Interviewer: This site on a bacterial CHC2 zinc finger domain-containing protein mixes aromatic rings, charges of both signs and glycine-rich backbone. How does an antibody Fv match all three?

The target sequence is: IPERFLDELIARTDLVDLVSESVHLTKKGSSYWGCCPFHSEKTPSFHVVPDRQIYKCFGCGKGGGAINFVMELENLSFREA

The starting design is: VH: QVQLQESGPGLVKPSQTLSLTCSFSGFSLSTLGRGVGWIRQPSGKGLEWLAHITWEDNKYYNPSLKSRLTISKDTSKNQVSLKITSVTAADTAVYFCAHANNEELAFDYWGQGTLVTVSS VL: DIQMTQSTSSLSASVGDRVTITCRASQSILRVLNWYQQKPGKAVKLLIYYADRLQSGVPSRFSGSGSGTDYTLTISSLQQEDFATYFCQQDLDKHYTFGQGTKLEIK

A model of the two together, with the target as the first chain:
Amino acid sequence: IPERFLDELIARTDLVDLVSESVHLTKKGSSYWGCCPFHSEKTPSFHVVPDRQIYKCFGCGKGGGAINFVMELENLSFREA
Amino acid sequence: QVQLQESGPGLVKPSQTLSLTCSFSGFSLSTLGRGVGWIRQPSGKGLEWLAHITWEDNKYYNPSLKSRLTISKDTSKNQVSLKITSVTAADTAVYFCAHANNEELAFDYWGQGTLVTVSS
Amino acid sequence: DIQMTQSTSSLSASVGDRVTITCRASQSILRVLNWYQQKPGKAVKLLIYYADRLQSGVPSRFSGSGSGTDYTLTISSLQQEDFATYFCQQDLDKHYTFGQGTKLEIK
């Protein structure tokens, strides 16, 4: 996929919507919380901040934006295969 | 209204274990998104992050010091403890604890700091 | 780990001046960048979080800007009480890191 097309697609993607495809998110105040998809956990430590379009997991410590999220999911899927 | 206060021994001999306590009020460390961090500052130098403990008891340590650091919490007492083993003169510093606001992603309130001197 | 660099360690200015302090990250930190003020004998104070959000109780003469790896703190009209050391800090990674600090001194 061309780099420019991916950049345009990511720029038009809401991070909450993107993460919600893989993670059950619960709104708490102005932000969202769920269980991190990048490691095994049963309590929500995965934080999505809509007004800044970033996430941070307080279990595994991973954070980033939409591109980082997609790349981390691809990396996890690759390792499991 | 968030307030934090550090307490420590003031003076510690080389090779001993330094124990620090952060007592806080105005929040509970059982509340989603809350944490406490430890930061130190040697005289005339910059700020160095040491450790962070979260509301879920996840613990993060500065990797250059990780083998010597232990952070823990007592949620019922509103206290966080930090231990640093095998201290040397390089561990002489002012030690701060700070409230980690993990919704804003910042250390929004800090204690006044406590000086610890490592000297024989 | 993400290294934070404040290339200017000391800066002299006069009351009323417009002052800019810079900070560079070794990789993109997605604007997850905080600014702190430290005065001798006082607790460290959060000024700015998320690169440009003003903490409650901080005067509006303080502002932040930047993205990617390059960030600035601006004081639009320097006051006597603003002479202090200023630190940037990234909060994107679990291994939090601070810049070396920039001491703002009276000219």
């Amino acid at each position: 996929i061309p780099e420019r097309f991916l950049d345009e697609l990511i720029a038009r993607t809401d991070l909450v919507d993107l993460v919600s495809e893989s993670v059950h998110l619960t709104k708490k105040g102005s932000s969202y919380w769920g269980c991190c998809p990048f490691h095994s956990e049963k309590t929500p430590s995965f934080h999505v901040v809509p007004d800044r379009q970033i996430y941070k997991c307080f279990g595994c410590g991973k954070g980033g934006g939409a591109i980082n999220f997609v790349m981390e999911l691809e990396n996890l899927s690759f390792r499991e295969a | 209204q968030v307030q934090l206060q550090e307490s420590g021994p003031g003076l510690v001999k080389p090779s001993q274990t330094l124990s620090l306590t952060c007592s806080f009020s105005g929040f509970s460390l059982s509340t989603l998104g809350r944490g406490v961090g430890w930061i130190r500052q040697p005289s005339g130098k910059g700020l160095e992050w040491l450790a962070h403990i979260t509301w879920e008891d996840n613990k993060y340590y500065n990797p250059s010091l990780k083998s010597r650091l232990t952070i823990s919490k007592d949620t019922s007492k509103n206290q966080v403890s930090l231990k640093i083993t095998s201290v040397t003169a390089a561990d002489t510093a002012v030690y701060f604890c700070a409230h980690a606001n993990n919704e804003e992603l910042a250390f929004d309130y800090w204690g006044q700091g406590t000086l610890v001197t490592v000297s024989s | 780990d993400i290294q934070m660099t404040q290339s200017t360690s000391s800066l002299s200015a006069s009351v009323g001046d417009r002052v800019t302090i810079t900070c560079r990250a070794s990789q993109s930190i997605l604007r997850v960048l905080n600014w702190y003020q430290q005065k001798p004998g006082k607790a460290v104070k959060l000024l700015i979080y998320y690169a440009d959000r003003l903490q409650s109780g901080v005067p509006s003469r303080f502002s932040g800007s930047g993205s990617g790896t390059d960030y600035t703190l601006t004081i639009s009209s320097l006051q006597q009480e603003d002479f202090a050391t200023y630190f940037c800090q990234q909060d994107l990674d679990k291994h939090y890191t601070f810049g070396q600090g920039t001491k703002l001194e009276i000219k």

Designer: All the structures and binding outcomes here are predictions, with no measurements behind them. H: and L: mark the antibody's heavy and light chains, unprefixed residues are the target's, and numbering is sequential along each chain. At the start, the heavy chain faces Trp33 and Phe58, while the light chain covers Arg52, Ile54 and Lys56.

Interviewer: In the first round, is binding preserved, improved or reduced by L:leucine 30 to methionine with L:arginine 31 to glutamate?

Designer: Preserved, by prediction, so the start remains the running best. In CDR-L1, methionine keeps leucine's contacts with Ile54 and Gly64 and adds Gly65. Glutamate replaces a positive charge beside Arg52 with a salt bridge. However, L:Tyr96 loses its hydrogen bond to Lys56, which may offset those gains.

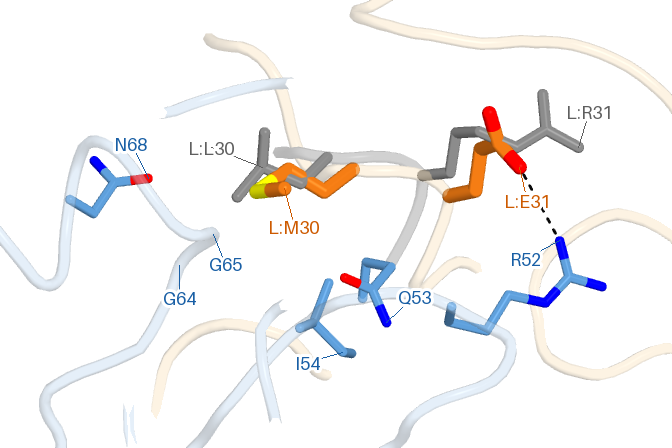
L:Leucine 30 to methionine and L:arginine 31 to glutamate near Arg52, Ile54 and Gly64, with old side chains gray, new ones orange and target residues blue. Each close-up shows one of several predicted models, with close polar atoms joined by dashes; the text follows the consensus of the predictions, so the two can differ.

Interviewer: Your verdict on H:glutamate 56 to asparagine with H:alanine 100 to aspartate: tighter, looser or the same?

Designer: About the same, as modelled, and neither is kept. Asparagine removes a negative charge near Glu41 but only grazes Ser45 and Phe58, and the aspartate hardly reaches Phe58. Meanwhile, H:Asn102 trades its backbone hydrogen bond to His47 for contact with Trp33.

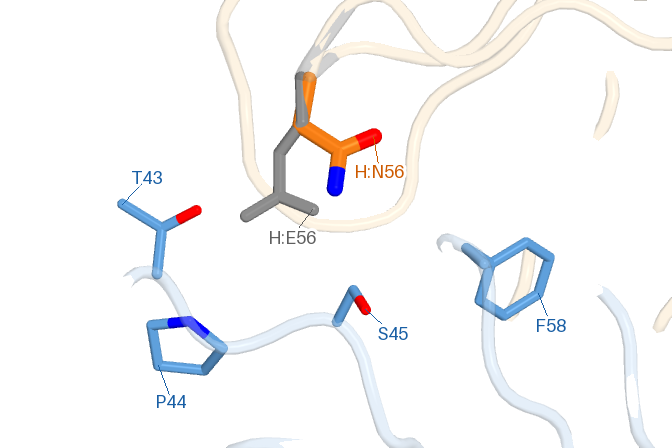
H:Glutamate 56 to asparagine, with Thr43, Ser45 and Phe58.

Interviewer: Does the antibody attach better after H:tryptophan 55 to tyrosine, H:tyrosine 60 to asparagine and L:leucine 30 to arginine?

Designer: No, it is predicted to attach less well. The tryptophan in CDR-H2 lies against Trp33 and Phe58, whereas the smaller tyrosine holds neither. H:Asn60 bonds to the backbone of Phe58 but no longer Gly59, and L:Arg30 gives up Ile54 while gaining Gly65. Lost hydrophobic packing is a plausible cause, though no single mutation can be blamed.

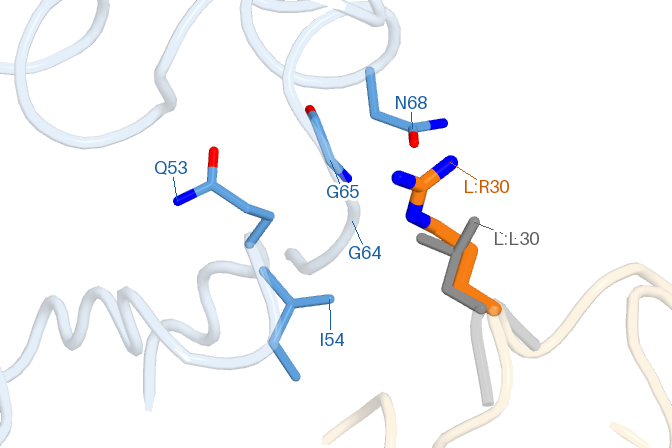
L:Leucine 30 to arginine, beside Ile54, Gly64 and Gly65.

Interviewer: Should H:asparagine 102 to alanine and L:tyrosine 50 to histidine go into affinity maturation?

Designer: Yes; they boost predicted binding, and both join the running best. In CDR-H3, position 102 loses its backbone bond to His47 but now touches Trp33 as well as Phe58. A small nonpolar methyl group may suit those rings better than an amide. Histidine leaves Ile54 and hydrogen-bonds to Arg52, while H:Glu103 gains a bond to Ser31. This round cannot divide the credit.

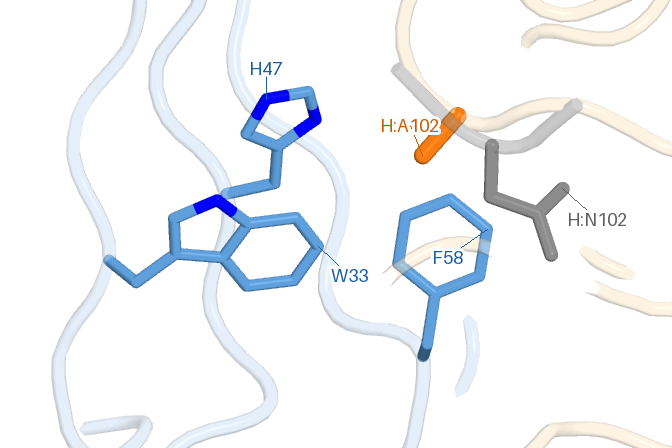
H:Asparagine 102 to alanine, with Trp33, His47 and Phe58.

Interviewer: Is binding preserved, improved or reduced following H:tryptophan 55 to glycine?

Designer: Reduced, in the prediction, so tryptophan stays. Glycine has no side chain to lay against Trp33 and Phe58. H:Leu32 also comes away from Lys28, and H:Glu56 loses a hydrogen bond to Thr43. The broad indole ring seems both to cover the aromatic patch and to support its neighbours.

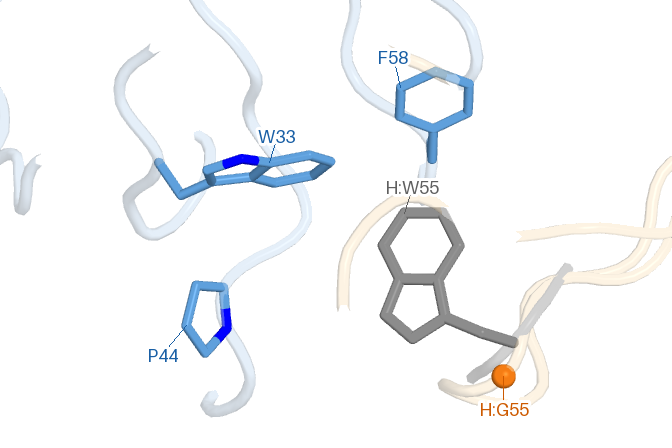
H:Tryptophan 55 to glycine, near Trp33, Pro44 and Phe58.

Interviewer: H:Tryptophan 55 to isoleucine with L:tyrosine 96 to aspartate: tighter, looser or the same?

Designer: Far looser, as computed. Isoleucine makes no lasting contact with the target, which suggests that hydrophobicity without tryptophan's reach and flat face is insufficient. Aspartate could in principle pair with Lys56, but it loses tyrosine's hydrogen bond and forms nothing in its place, perhaps because it is too short.

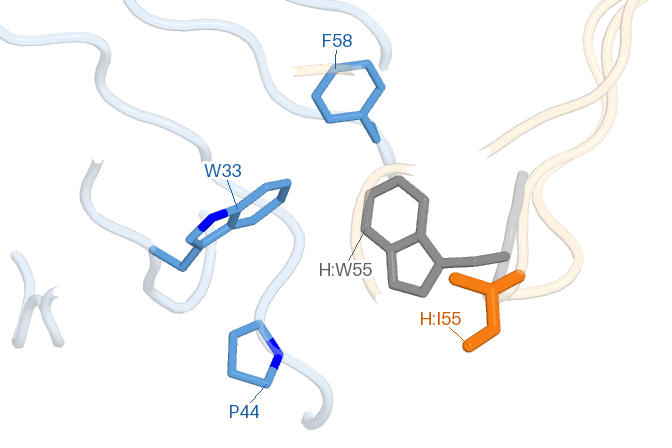
H:Tryptophan 55 to isoleucine, with Trp33, Pro44 and Phe58.

Interviewer: After H:leucine 32 to tyrosine, does the antibody attach better than before?

Designer: No, it is expected to attach less well. This CDR-H1 residue still rests on Lys28 and Trp33, and even adds a hydrogen bond to the Pro44 backbone. H:Glu56 exchanges its bond to Thr43 for simple packing, but the contacts do not clearly explain the decline.

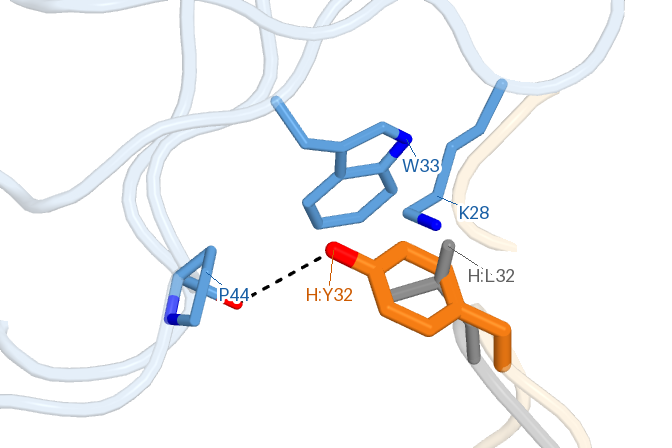
H:Leucine 32 to tyrosine, beside Lys28, Trp33 and Pro44.

Interviewer: Should H:glycine 33 to tyrosine and H:alanine 102 to tyrosine be carried forward?

Designer: No; they undermine predicted binding. Both rings reach Trp33, with H:Tyr33 also meeting Lys28 and H:Tyr102 keeping Phe58 and regaining the backbone bond to His47. Yet H:Leu32 loses both Lys28 and Trp33. The added bulk may displace packing that already works.

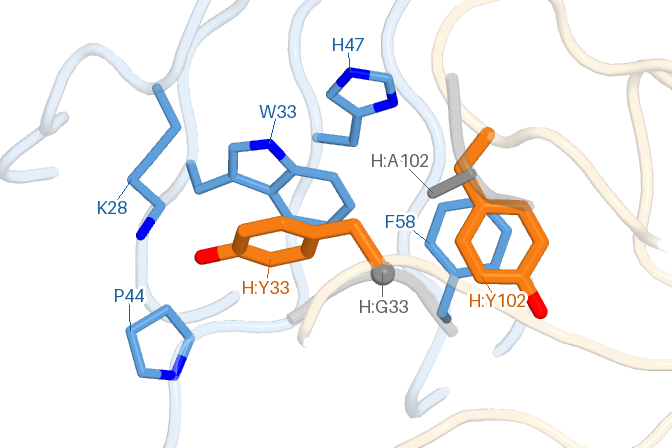
H:Glycine 33 to tyrosine and H:alanine 102 to tyrosine, around Lys28, Trp33, His47 and Phe58.

Interviewer: Does H:leucine 32 to serine preserve, improve or reduce binding?

Designer: It reduces modelled binding. Small, polar serine loses Trp33 and only brushes Lys28. Since tyrosine also fares worse, this spot seems to prefer a medium-sized aliphatic side chain.

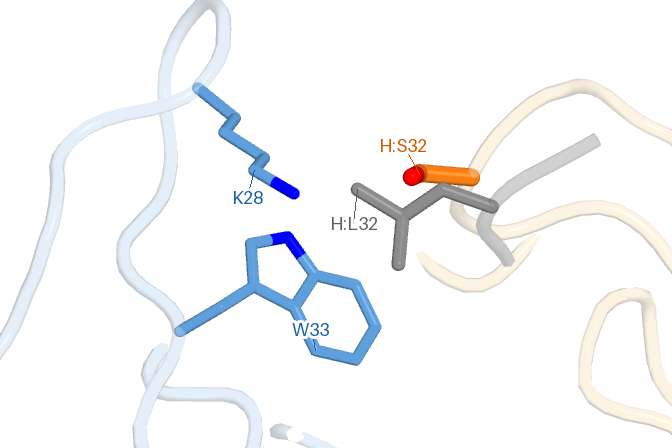
H:Leucine 32 to serine, with Lys28 and Trp33.

Interviewer: What is the verdict on H:glutamate 56 to lysine, H:tyrosine 60 to methionine and L:histidine 50 to tyrosine?

Designer: Tighter, by prediction, and all three enter the running best. Glutamate offers a hydrogen bond to Thr43; lysine bonds to both its side chain and backbone and forms a salt bridge with Glu41. H:Met60 trades backbone bonds to Phe58 and Gly59 for contact with Cys60, and L:Tyr50 recovers Ile54. H:Asn58 and L:Tyr96 each lose a hydrogen bond. Matching Glu41's charge is an attractive explanation, although the lysine is never tested alone.

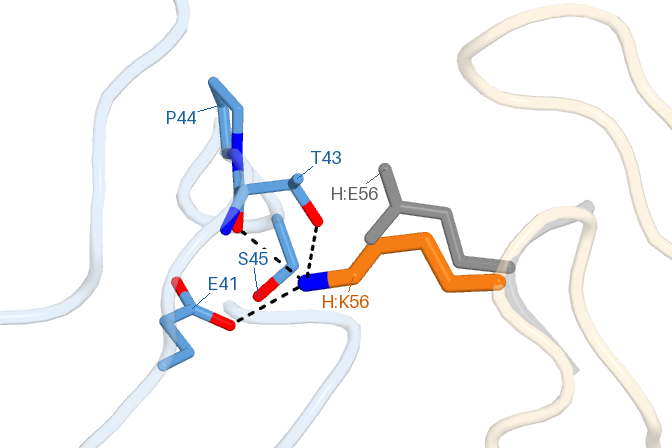
H:Glutamate 56 to lysine, near Glu41, Thr43 and Ser45.

Interviewer: Does the antibody attach better with L:aspartate 91 to proline?

Designer: Yes, it is predicted to attach better, and proline is kept. The salt bridge to the target's Lys56 disappears, but the backbone hydrogen bond remains. L:Leu92 adds another through its own backbone, and L:Tyr96 settles against that lysine, while H:Met60 leaves Cys60. Proline restricts backbone rotation, so it may hold CDR-L3 in a shape that cups Lys56.

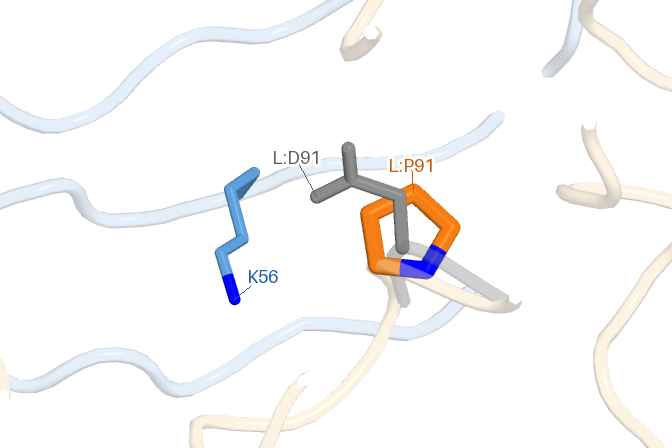
L:Aspartate 91 to proline, beside the target's Lys56.

Interviewer: Does L:leucine 92 to isoleucine belong in affinity maturation?

Designer: It is optional; computed binding seems unaffected, so leucine stays. Isoleucine retains the backbone bond to Lys56 and the contact with Gly63, adding Gly64. That fits a position contributing largely through its backbone.

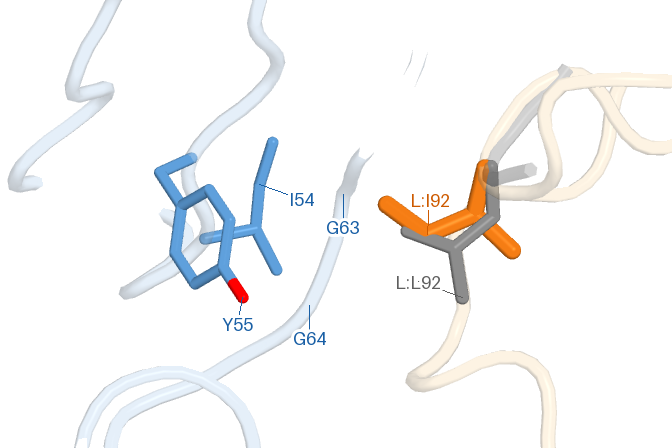
L:Leucine 92 to isoleucine, with Ile54, Gly63 and Gly64.

Interviewer: Following H:glycine 33 to methionine, is binding preserved, improved or reduced?

Designer: Reduced, as predicted from the structure. Methionine presses on the target's Trp33, but H:Leu32 loses that ring, just as in the round with tyrosine here. H:Trp55 also leaves Ser45, and L:Tyr50 leaves Ile54. Glycine probably helps by giving its neighbours room.

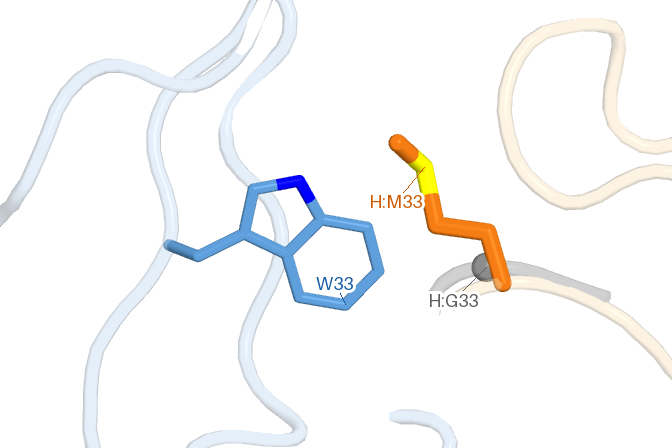
H:Glycine 33 to methionine, next to the target's Trp33.

Interviewer: And H:alanine 102 to leucine: tighter, looser or the same?

Designer: Looser, in the model. Leucine keeps Phe58 but loses Trp33. H:Leu32 also loses Trp33, and H:Trp55 parts from Ser45 and Phe58. A larger side chain here appears to disturb the whole aromatic cluster.

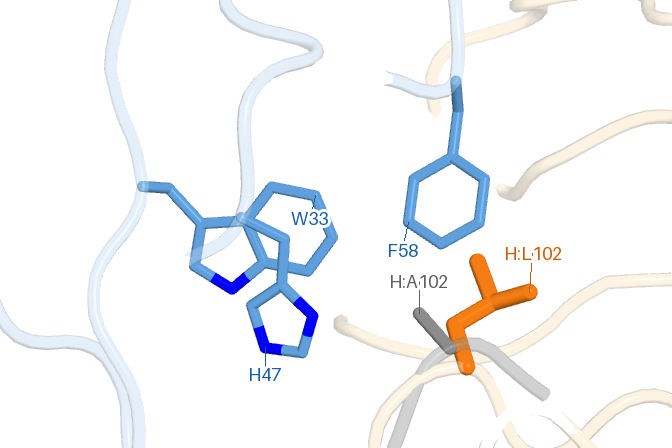
H:Alanine 102 to leucine, with Trp33, His47 and Phe58.

Interviewer: After H:alanine 102 to asparagine, L:aspartate 52 to serine and L:proline 91 to aspartate, does it attach better?

Designer: No, predicted attachment is far weaker. Asparagine swaps Trp33 for the backbone bond to His47, and serine loses the salt bridge to Arg52. L:Asp91 regains its bridge to Lys56, but reverses a favorable mutation. New backbone bonds involving Arg52 apparently cannot make up for the combination.

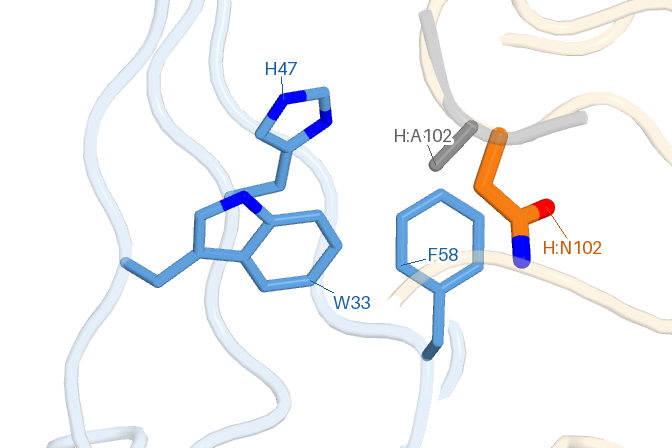
H:Alanine 102 to asparagine, near Trp33, His47 and Phe58.

Interviewer: Should H:leucine 105 to valine, L:tyrosine 50 to glutamate and L:aspartate 52 to serine go forward?

Designer: No; they are expected to undermine binding severely. The shorter valine loses Lys56 and Phe58. Glutamate makes a salt bridge to Arg52 as serine gives one up, but tyrosine's contact with Ile54 is gone. Relocating a charge pair seems not to repay the lost packing. Both rounds containing L:Ser52 fare very poorly, though neither isolates it.

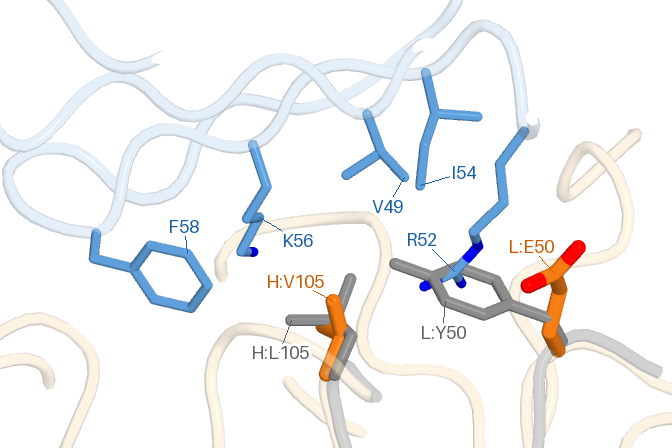
L:Tyrosine 50 to glutamate and H:leucine 105 to valine, with Arg52, Ile54, Lys56 and Phe58.

Interviewer: Is binding preserved, improved or reduced by H:threonine 54 to serine with L:tyrosine 50 to proline?

Designer: Reduced, by prediction. Serine loses only a glancing contact with Phe58. Proline still touches Arg52 but loses the backbone bond to it and the packing against Ile54. That makes proline the likelier cause, though the two are not separated.

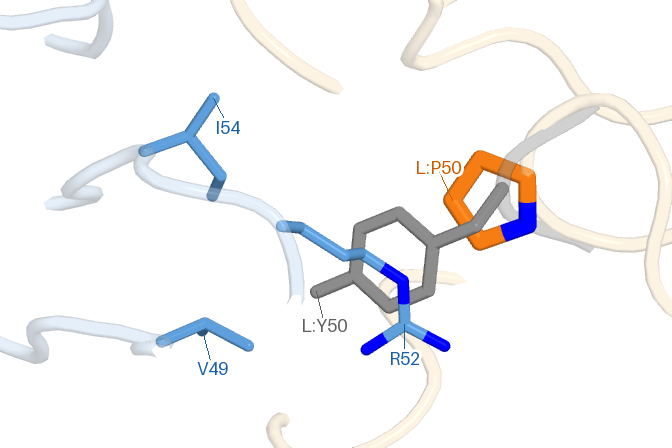
L:Tyrosine 50 to proline, beside Val49, Arg52 and Ile54.

Interviewer: Your verdict on H:histidine 52 to isoleucine with L:lysine 94 to threonine?

Designer: About the same computed binding, so neither is kept. The histidine has only a marginal contact with Phe58 to lose. Threonine stays against Gly61 without lysine's backbone hydrogen bond to it, seemingly at little cost.

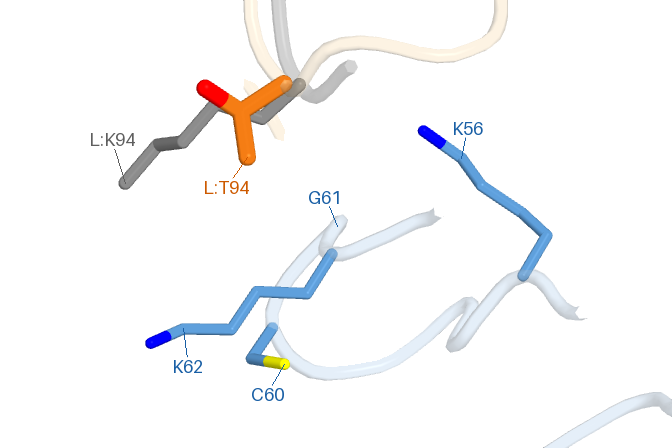
L:Lysine 94 to threonine, with Cys60, Gly61 and Lys62.

Interviewer: Which design is best overall?

Designer: The one carrying H:glutamate 56 to lysine, H:tyrosine 60 to methionine, H:asparagine 102 to alanine and L:aspartate 91 to proline. It is predicted to bind far better than the start, with a confidently modelled interface.

Its sequence is: VH: QVQLQESGPGLVKPSQTLSLTCSFSGFSLSTLGRGVGWIRQPSGKGLEWLAHITWKDNKMYNPSLKSRLTISKDTSKNQVSLKITSVTAADTAVYFCAHANAEELAFDYWGQGTLVTVSS VL: DIQMTQSTSSLSASVGDRVTITCRASQSILRVLNWYQQKPGKAVKLLIYYADRLQSGVPSRFSGSGSGTDYTLTISSLQQEDFATYFCQQPLDKHYTFGQGTKLEIK

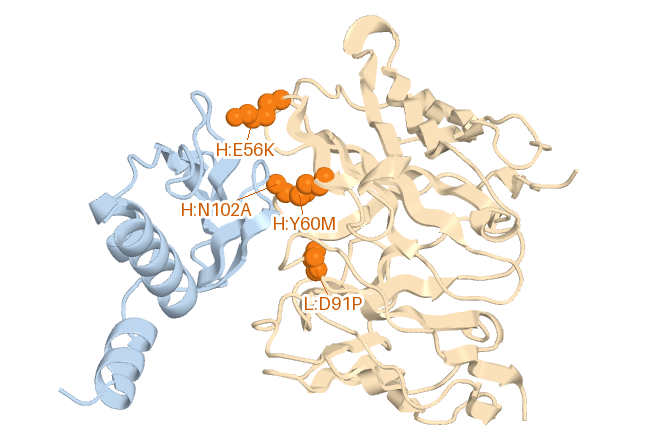
The final complex, with the target pale blue, the antibody pale orange and side chains that differ from the start as orange spheres.

Interviewer: So what does this target want from a binder?

Designer: The predictions favor closely fitted nonpolar packing around Trp33 and Phe58: a broad ring at H:Trp55, medium aliphatic side chains at H:Leu32 and H:Leu105, and little bulk at H:Gly33 and H:Ala102. Around the target's Lys56, they favor backbone hydrogen bonds from L:Pro91, L:Leu92 and L:Asp93 over a salt bridge from L:Asp91. On evidence from combined mutations, they also favor a positive H:Lys56 facing Glu41, a negative L:Asp52 facing Arg52, and a ring at L:Tyr50 against Arg52 and Ile54. They argue against shrinking H:Trp55, crowding the small positions, or gaining a polar contact at the expense of existing packing.